# Side-chain replacements in a minibinder against a mitochondrial hydroxylase

Target, mitochondrial NADPH-dependent 3-demethoxyubiquinone 3-hydroxylase from Caenorhabditis elegans: AHTAASRQALIEKIIRVDHAGELGADRIYAGQLAVLQGSSVGSVIKKMWDEEKEHLDTMERLAAKHNVPHTVFSPVFSVAAYALGVGSALLGKEGAMACTIAVEELIGQHYNDQLKELLADDPETHKELLKILTRLRDEELHHHDTGVEHDGMKAPAYSALKWIIQTGCKGAIAIAEKI

Starting binder, 77 residues: MSAKFYKALFELIEILDENGYLKPTPYQNPEVDLQLALFFAAEEDDDDDDDDDDEELEEIIRRIQERYERRYYLYKR

Computed backbone of the complex, before any changes:
């Protein structure tokens, strides 16, 4: 259980980190679509991007509701995420899908960690956040599985690509948790 | 967590393990999945049902199992 102050800090951290994550996902898909719009996966990427736009809008509304400022590094994360989207898509369909798998896996795990922490604190107090984060987690799981369905795990050097992307994402999460 | 919750959790884990569906992924957390499913089920149904609770619990376990099974076969392709 948390004191009132530590509970507020928990909520603020969750919203700040999740907003950064959804901003990153939005920018990744935008970058991927810029390269692969005319490809066989263009419509698939567009659909996932539209869903991430809704996720990002949801997090911006939550941040406003709770008076939580975005991480100071939002502009840097935005540019880096877009570059990652473009770069992964330049490796072809499989590269773009591998990036989706790697990022969504890490984001989904992070949502699970947050859900576990909210449940351990007080589910009734956190009912709204539990509903929102569960939905977003499940939709990110669907994006992850879409990446698998479209041959993301067949990308050349898949394990290395996944490690690089996830290491960068972990760093971004750690920074957003603090500031 | 109640003894009833942990009994249900062990039942779920046993089913998933026996079928090989408990392959490690970051999304596979049966404890969190069961806890969320039970919490949201309680929020939707304000009626206090005793026998229906057992049948509802088994349906929740089945739905979680089906989700894990679907993902297992996706990765097996």
């Amino acid at each position: 259980a948390h004191t009132a102050a530590s509970r507020q800090a928990l909520i603020e951290k969750i919203i700040r980190v999740d907003h950064a994550g959804e901003l990153g996902a939005d920018r990744i898909y935008a970058g991927q679509l810029a390269v692969l719009q005319g490809s066989s996966v263009g419509s698939v990427i567009k659909k996932m991007w539209d869903e991430e736009k809704e996720h990002l809008d949801t997090m911006e509304r939550l941040a406003a509701k709770h008076n939580v400022p975005h991480t100071v590094f939002s502009p840097v994360f935005s540019v880096a995420a877009y570059a990652l989207g473009v770069g992964s898509a330049l490796l072809g369909k499989e590269g773009a899908m591998a990036c989706t798998i790697a990022v969504e896996e890490l984001i989904g795990q992070h949502y699970n960690d947050q859900l576990k922490e909210l449940l351990a604190d007080d589910p009734e107090t956190h009912k709204e956040l539990l509903k929102i984060l569960t939905r977003l987690r499940d939709e990110e799981l669907h994006h992850h599985d879409t990446g698998v369905e479209h041959d993301g795990m067949k990308a050349p050097a898949y394990s290395a690509l996944k490690w690089i992307i996830q290491t960068g994402c972990k760093g971004a999460i750690a920074i957003a948790e603090k500031i | 967590m109640s003894a009833k919750f942990y009994k249900a959790l062990f039942e779920l884990i046993e089913i998933l393990d026996e079928n090989g569906y408990l392959k490690p992924t970051p999304y596979q957390n049966p404890e969190v999945d069961l806890q969320l499913a039970l919490f949201f089920a309680a929020e939707e149904d304000d009626d206090d049902d005793d026998d229906d609770d057992d049948e509802e619990l088994e349906e929740i376990i089945r739905r979680i199992q089906e989700r894990y099974e679907r993902r297992y076969y996706l990765y097996k392709r």

The site is a largely helical surface where target L115, L119, L130 and L141 lie among charged side chains. A binder loop carrying P26 and Y27 sits against target E105, binder helix 2 runs past L119 and L130, and binder helix 3 faces the acidic D138, D145 and E149. Residues numbered above 100 belong to the target, and the others to the binder unless labelled otherwise.

All structures and binding effects here are computed, not measured. Each step modifies the parent sequence, meaning the best design so far.

## Step 1: P26→N

The loop replacement P26→N is predicted to be neutral. Proline rests against E105 and Q109, whereas asparagine only grazes Q109, and neighboring Y27 loses some contacts. New packing by V32 and L36 on helix 2 may compensate. The parent sequence keeps P26.

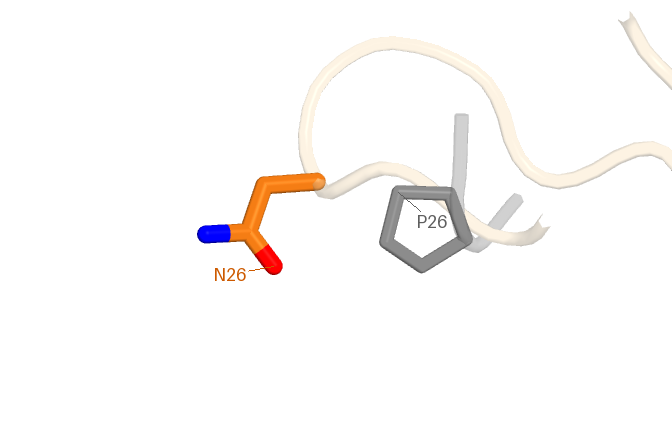
P26→N, with the old side chain gray and the new one orange; target residues, blue in other close-ups, are too distant to appear. Each close-up shows one of several predicted models, with close polar atoms joined by dashes; only those that persist from model to model count as bonds in the text.

## Step 2: N29→D

N29→D, in the same loop, is predicted to strengthen binding. Asparagine merely brushes N112, while aspartate hydrogen-bonds to it and forms a salt bridge with K116. Placing a negative charge near that lysine, with almost no change in size, probably explains the gain. D29 is carried forward.

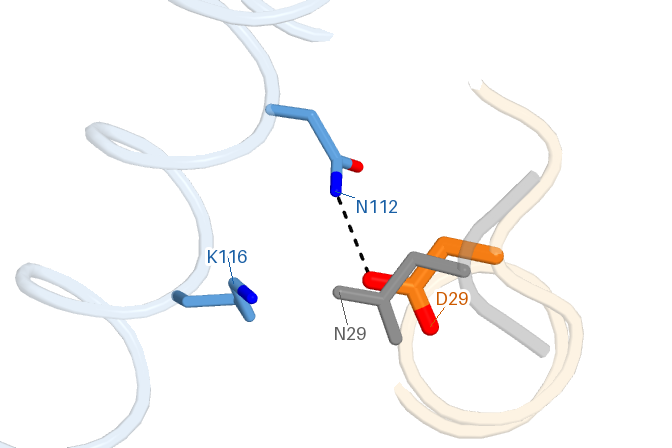
N29→D with target N112 and K116.

## Step 3: Y27→I, V32→L, Q35→M, F39→Y

With Y27→I in the loop and V32→L, Q35→M and F39→Y on helix 2, the modelled interaction gets stronger. I27 gives up tyrosine's hydrogen bond to the L141 backbone and lies against E105, L141 and H144. The longer L32 reaches N112 and L115 as well as K116. M35 offers L119 a less polar partner than glutamine, and Y39 adds a hydrogen bond to the P123 backbone.

D29 loses its hydrogen bond to N112 but keeps its salt bridge. Better nonpolar packing is a plausible reason for the gain, though no single replacement can be credited. All four enter the parent sequence.

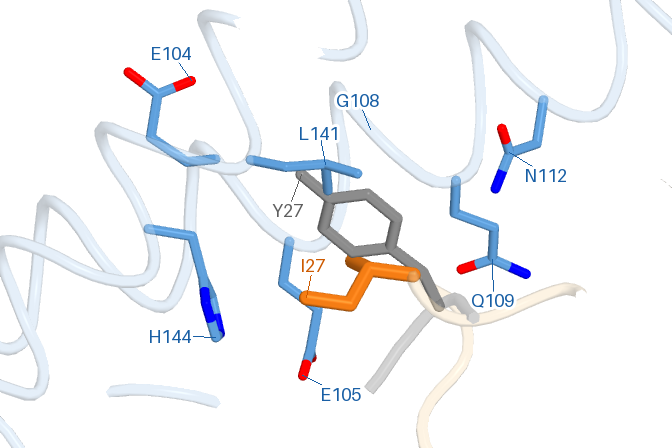
Y27→I among target residues including E105, G108, L141 and H144.

## Step 4: F40→W

F40→W on helix 2 is disfavored by the calculation. Phenylalanine fits against L130, K131 and T134, and tryptophan loses the T134 contact. Nearby E43 also stops packing against K127, suggesting that the larger ring seats this part of the helix less well. F40 stays.

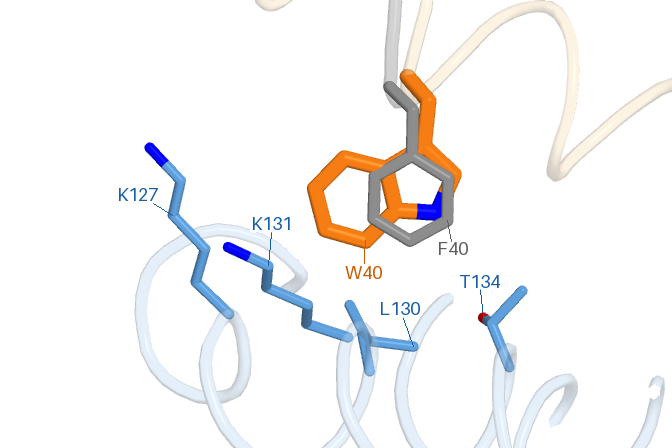
F40→W with target K127, L130, K131 and T134.

## Step 5: Y39→L

Y39→L is predicted to be harmful. Leucine still touches P123 but loses the backbone hydrogen bond and the contact with L130, while the E43 salt bridge moves from K127 to K131. The shorter, branched side chain seems unable to span the patch as a ring does. Y39 is retained.

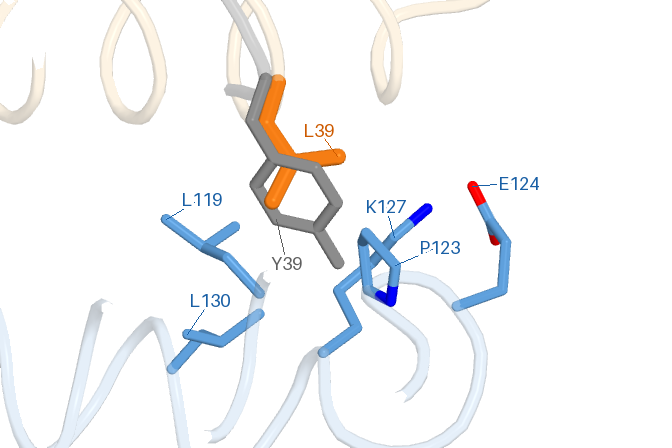
Y39→L with target L119, P123, E124, K127 and L130.

## Step 6: P26→Q, D29→Y, L36→K

Together, P26→Q, D29→Y and L36→K are predicted to weaken binding greatly. The binder cannot be placed reliably, so only the old contacts offer clues. In the loop, the set removes proline's packing against E105 and Q109 and the charge that pairs with K116. On helix 2, it puts a charge where leucine meets the nonpolar L115 and L119. Any of these could contribute, and none is kept.

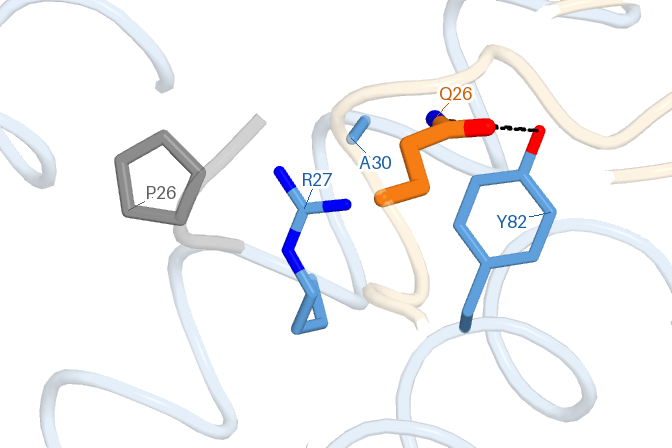
P26→Q with target R27, A30 and Y82, the old binder overlaid on the new pose.

## Step 7: Y39→F

Y39→F is predicted to be harmless. Removing the hydroxyl ends the hydrogen bond to P123, but the ring still covers P123 and L130, and the P26 backbone gains a hydrogen bond to Q109. Set beside the leucine result, this suggests that the ring matters more than the hydroxyl in this background. The parent sequence is unchanged.

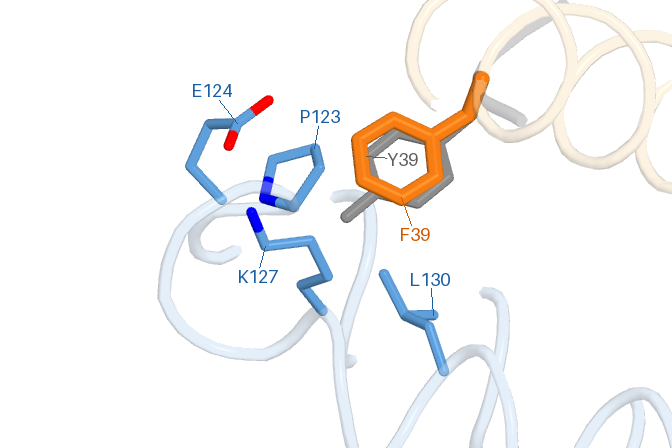
Y39→F with target P123, E124, K127 and L130.

## Step 8: F10→K, E14→D, P24→N

F10→K and E14→D on helix 1, with P24→N in the loop, are slightly favored by the calculation. None of these positions touches the target consistently, before or after. Packing appears elsewhere, between I27 and G108, R71 and L141, and R77 and E149, so the small effect is presumably indirect. All three replacements are adopted.

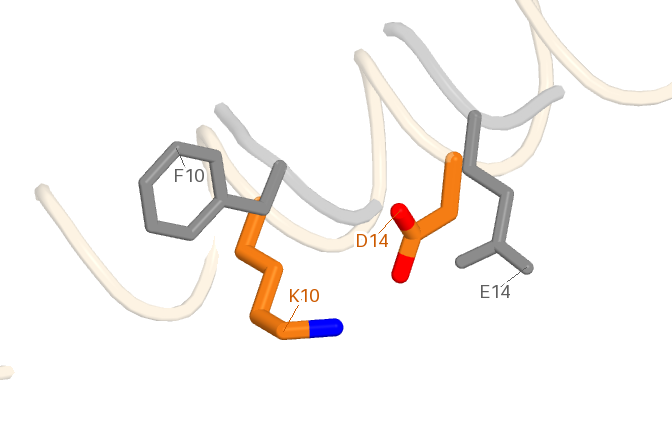
F10→K and E14→D, with no target residue near enough to draw.

## Step 9: Y39→F

Made in the updated parent sequence, Y39→F is predicted to be strongly deleterious. Phenylalanine again lacks the hydrogen bond to P123, though it touches P123, K127 and L130. This time F40 loses T134, and R71 loses both its L141 packing and its D145 salt bridge, despite new polar contacts elsewhere.

The local chemistry does not explain the contrast with step 7. Evidently a replacement tolerated in one background may not be tolerated in another. Y39 remains.

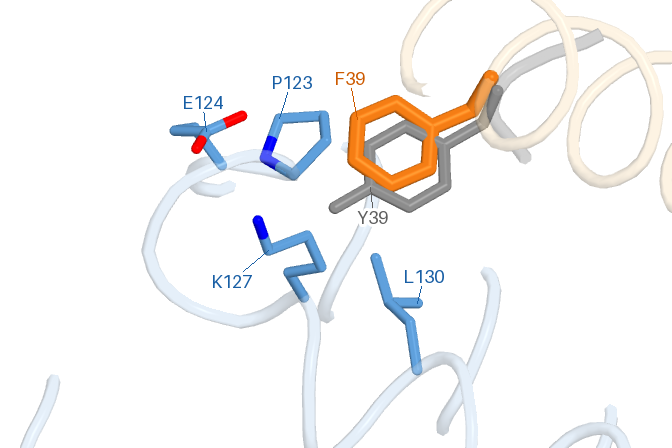
Y39→F beside target P123, E124, K127 and L130.

## Step 10: I27→W

I27→W leaves the modelled interaction about as strong as before. Tryptophan keeps isoleucine's partners, adds E104, R137 and E140, and hydrogen-bonds to the G108 backbone. Meanwhile Y75 loses its packing against H144 and R77 releases E149, which may cancel the loop's wider coverage. The parent sequence keeps I27.

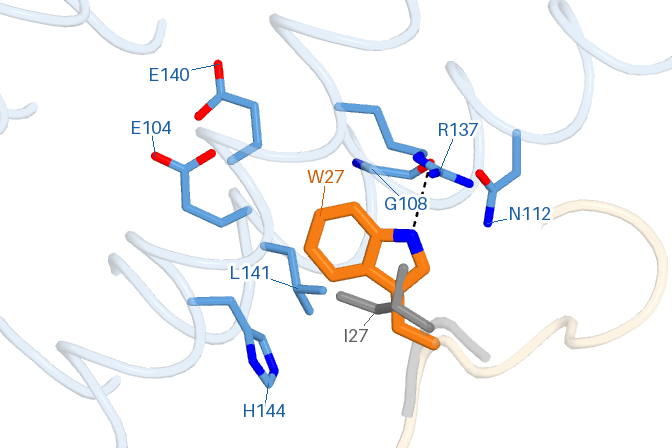
I27→W with target E104, G108, N112, R137, E140, L141 and H144.

## Step 11: Y39→D, F40→Q, R71→K, L74→D

The combination of Y39→D, F40→Q, R71→K and L74→D is predicted to be very harmful, and it yields no dependable bound structure. Polar side chains replace the helix 2 rings that cover L130. On helix 3, lysine keeps the charge of R71, but aspartate lands where L74 lies among D145, V148 and E149. Lost packing and charge repulsion are likely causes, although their shares cannot be separated. The set is discarded.

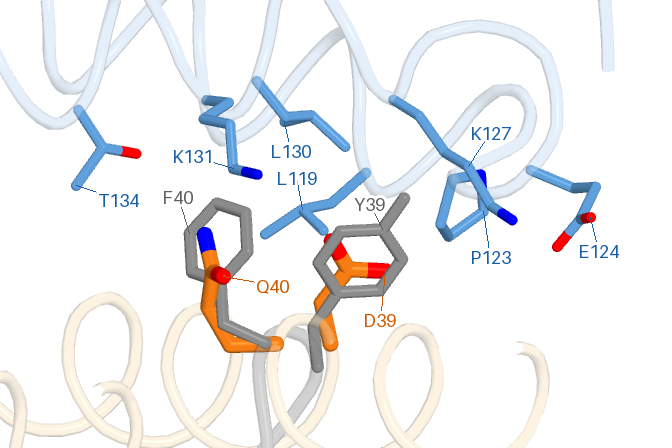
Y39→D and F40→Q with target residues including P123, L130, K131 and T134.

## Step 12: R67→Q, R71→K, L74→Y, R77→Y

With R67→Q, R71→K and L74→Y on helix 3 and R77→Y at the C-terminus, the modelled interaction gets much weaker. The new contacts are too uncertain to describe. In the parent sequence, R67 pairs with D138, R71 with D145, and R77 hydrogen-bonds to the E149 backbone. Less positive charge facing this acidic stretch may be responsible, as may the extra bulk at position 74. Nothing is carried forward.

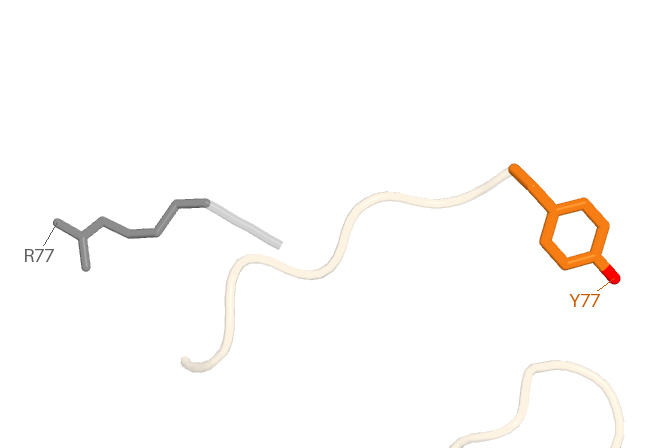
R77→Y, with the old binder overlaid on the new pose and no target residue in range.

## Step 13: R67→K

R67→K on helix 3 is predicted to be neutral. Lysine loses the salt bridge to D138 and stays close to the similarly charged R137. That bridge therefore seems to contribute little, perhaps because it sits amid mixed charges. R67 is kept.

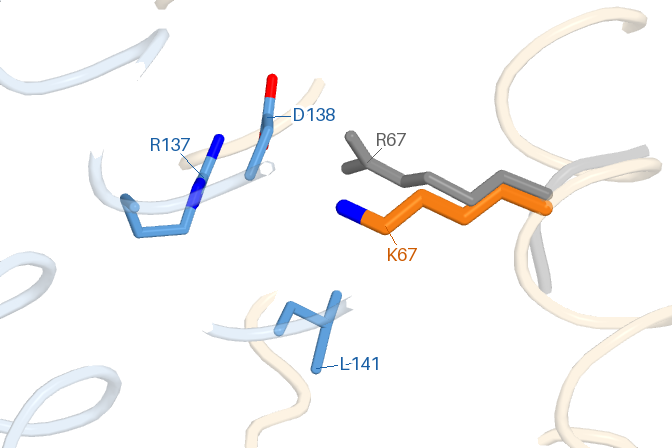
R67→K with target R137, D138 and L141.

## Step 14: R71→I

The calculation neither favors nor disfavors R71→I. Isoleucine cannot form arginine's salt bridge with D145, but it preserves the contact with L141. Nonpolar packing may be enough at this helix 3 position. The parent sequence retains R71.

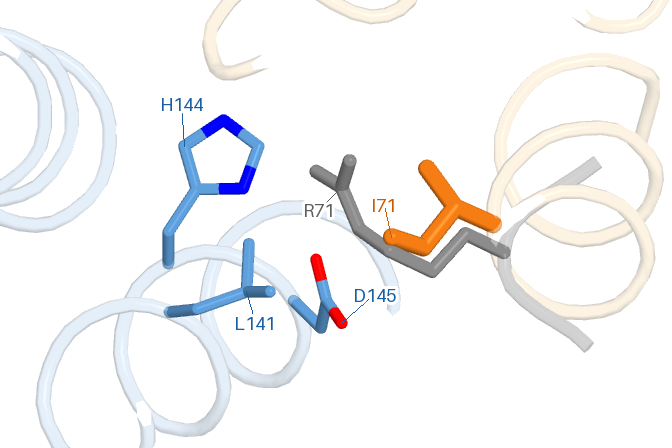
R71→I with target L141, H144 and D145.

## Step 15: T25→L

T25→L in the loop is predicted to be beneficial. Neither side chain makes a lasting contact with the target, but nearby I27 gains a backbone hydrogen bond to N112 and packing against R137. Replacing the β-branched threonine may let the loop settle into a better-fitting shape. L25 joins the parent sequence.

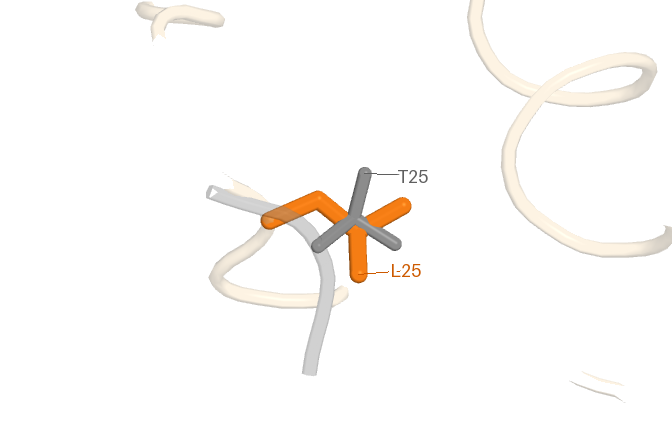
T25→L, with no target residue close enough to show.

## Step 16: Y39→F, E56→I, R62→E, R67→Q

Y39→F on helix 2, with E56→I, R62→E and R67→Q on helix 3, is heavily disfavored by the calculation. No trustworthy placement emerges. The set removes the hydroxyl that bonds to P123 and the charge that pairs with D138, while E56 and R62 have no regular target partners to lose. Step 9 makes Y39→F a suspect, but its role here is not isolated. All four are dropped.

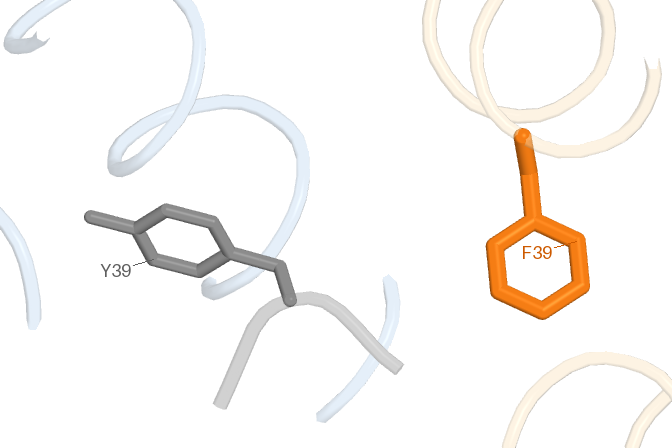
Y39→F, with the old binder superposed on the new pose and no target residue nearby.

## Step 17: D50→E, E55→A, E69→K

D50→E, E55→A and E69→K are together predicted to be harmless. These helix 3 positions have no persistent target contact in either version. Elsewhere, R77 trades E149 for a salt bridge with D151, close to the positive K154, and I27 loses its hydrogen bond to N112. With no net gain, the parent sequence stands.

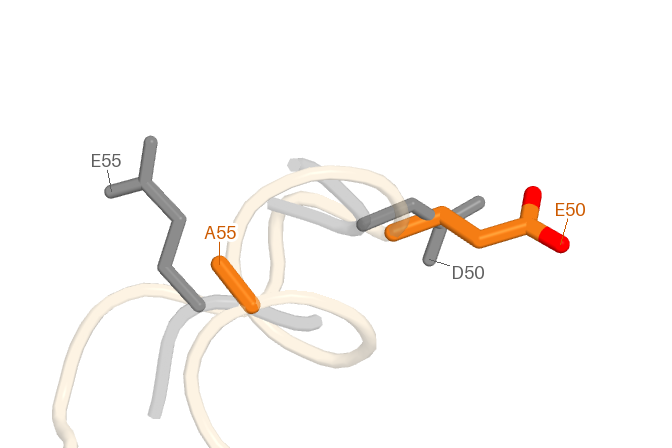
D50→E and E55→A, with no target residue within drawing distance.

## The resulting design

Best sequence overall, from step 15: MSAKFYKALKELIDILDENGYLKNLPIQDPELDLMLALYFAAEEDDDDDDDDDDEELEEIIRRIQERYERRYYLYKR

It carries F10→K, E14→D, P24→N, T25→L, Y27→I, N29→D, V32→L, Q35→M and F39→Y. It is predicted to bind far more strongly than the starting binder, and its interface is modelled with confidence.

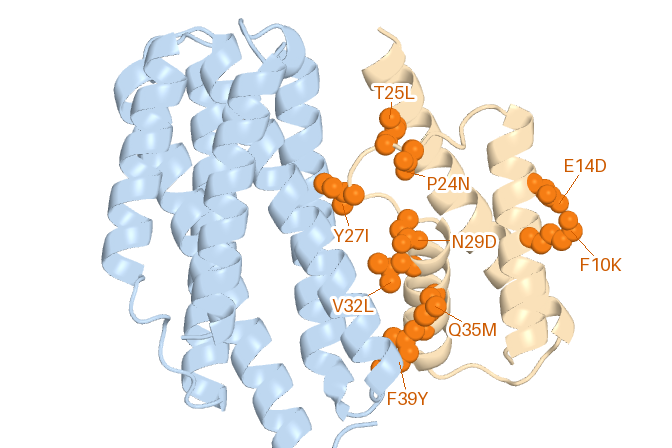
The whole final complex, with the target pale blue, the binder pale orange and side chains that differ from the start as orange spheres.

## What this target wants from a binder

The predictions favor a nonpolar face on helix 2, with L32, M35 and L36 covering target L115 and L119, and aromatic rings at 39 and 40 over L130. Tyrosine is the most dependable residue tried at 39, where leucine does worse and phenylalanine depends on the background. At 40, phenylalanine is preferred to tryptophan.

In the loop, they favor aspartate at 29 opposite K116 and leucine at 25, which probably acts indirectly. Position 27 accepts either isoleucine or tryptophan against L141 and H144.

Helix 3 and the C-terminus meet the acidic stretch with R67, R71 and R77, while L74 and Y75 cover V148. The salt bridge at either 67 or 71 appears dispensable on its own. The predictions argue against combinations that put charges on the packing positions 36, 39 and 74 or strip positive charge from the C-terminal end, although those warnings rest on grouped replacements.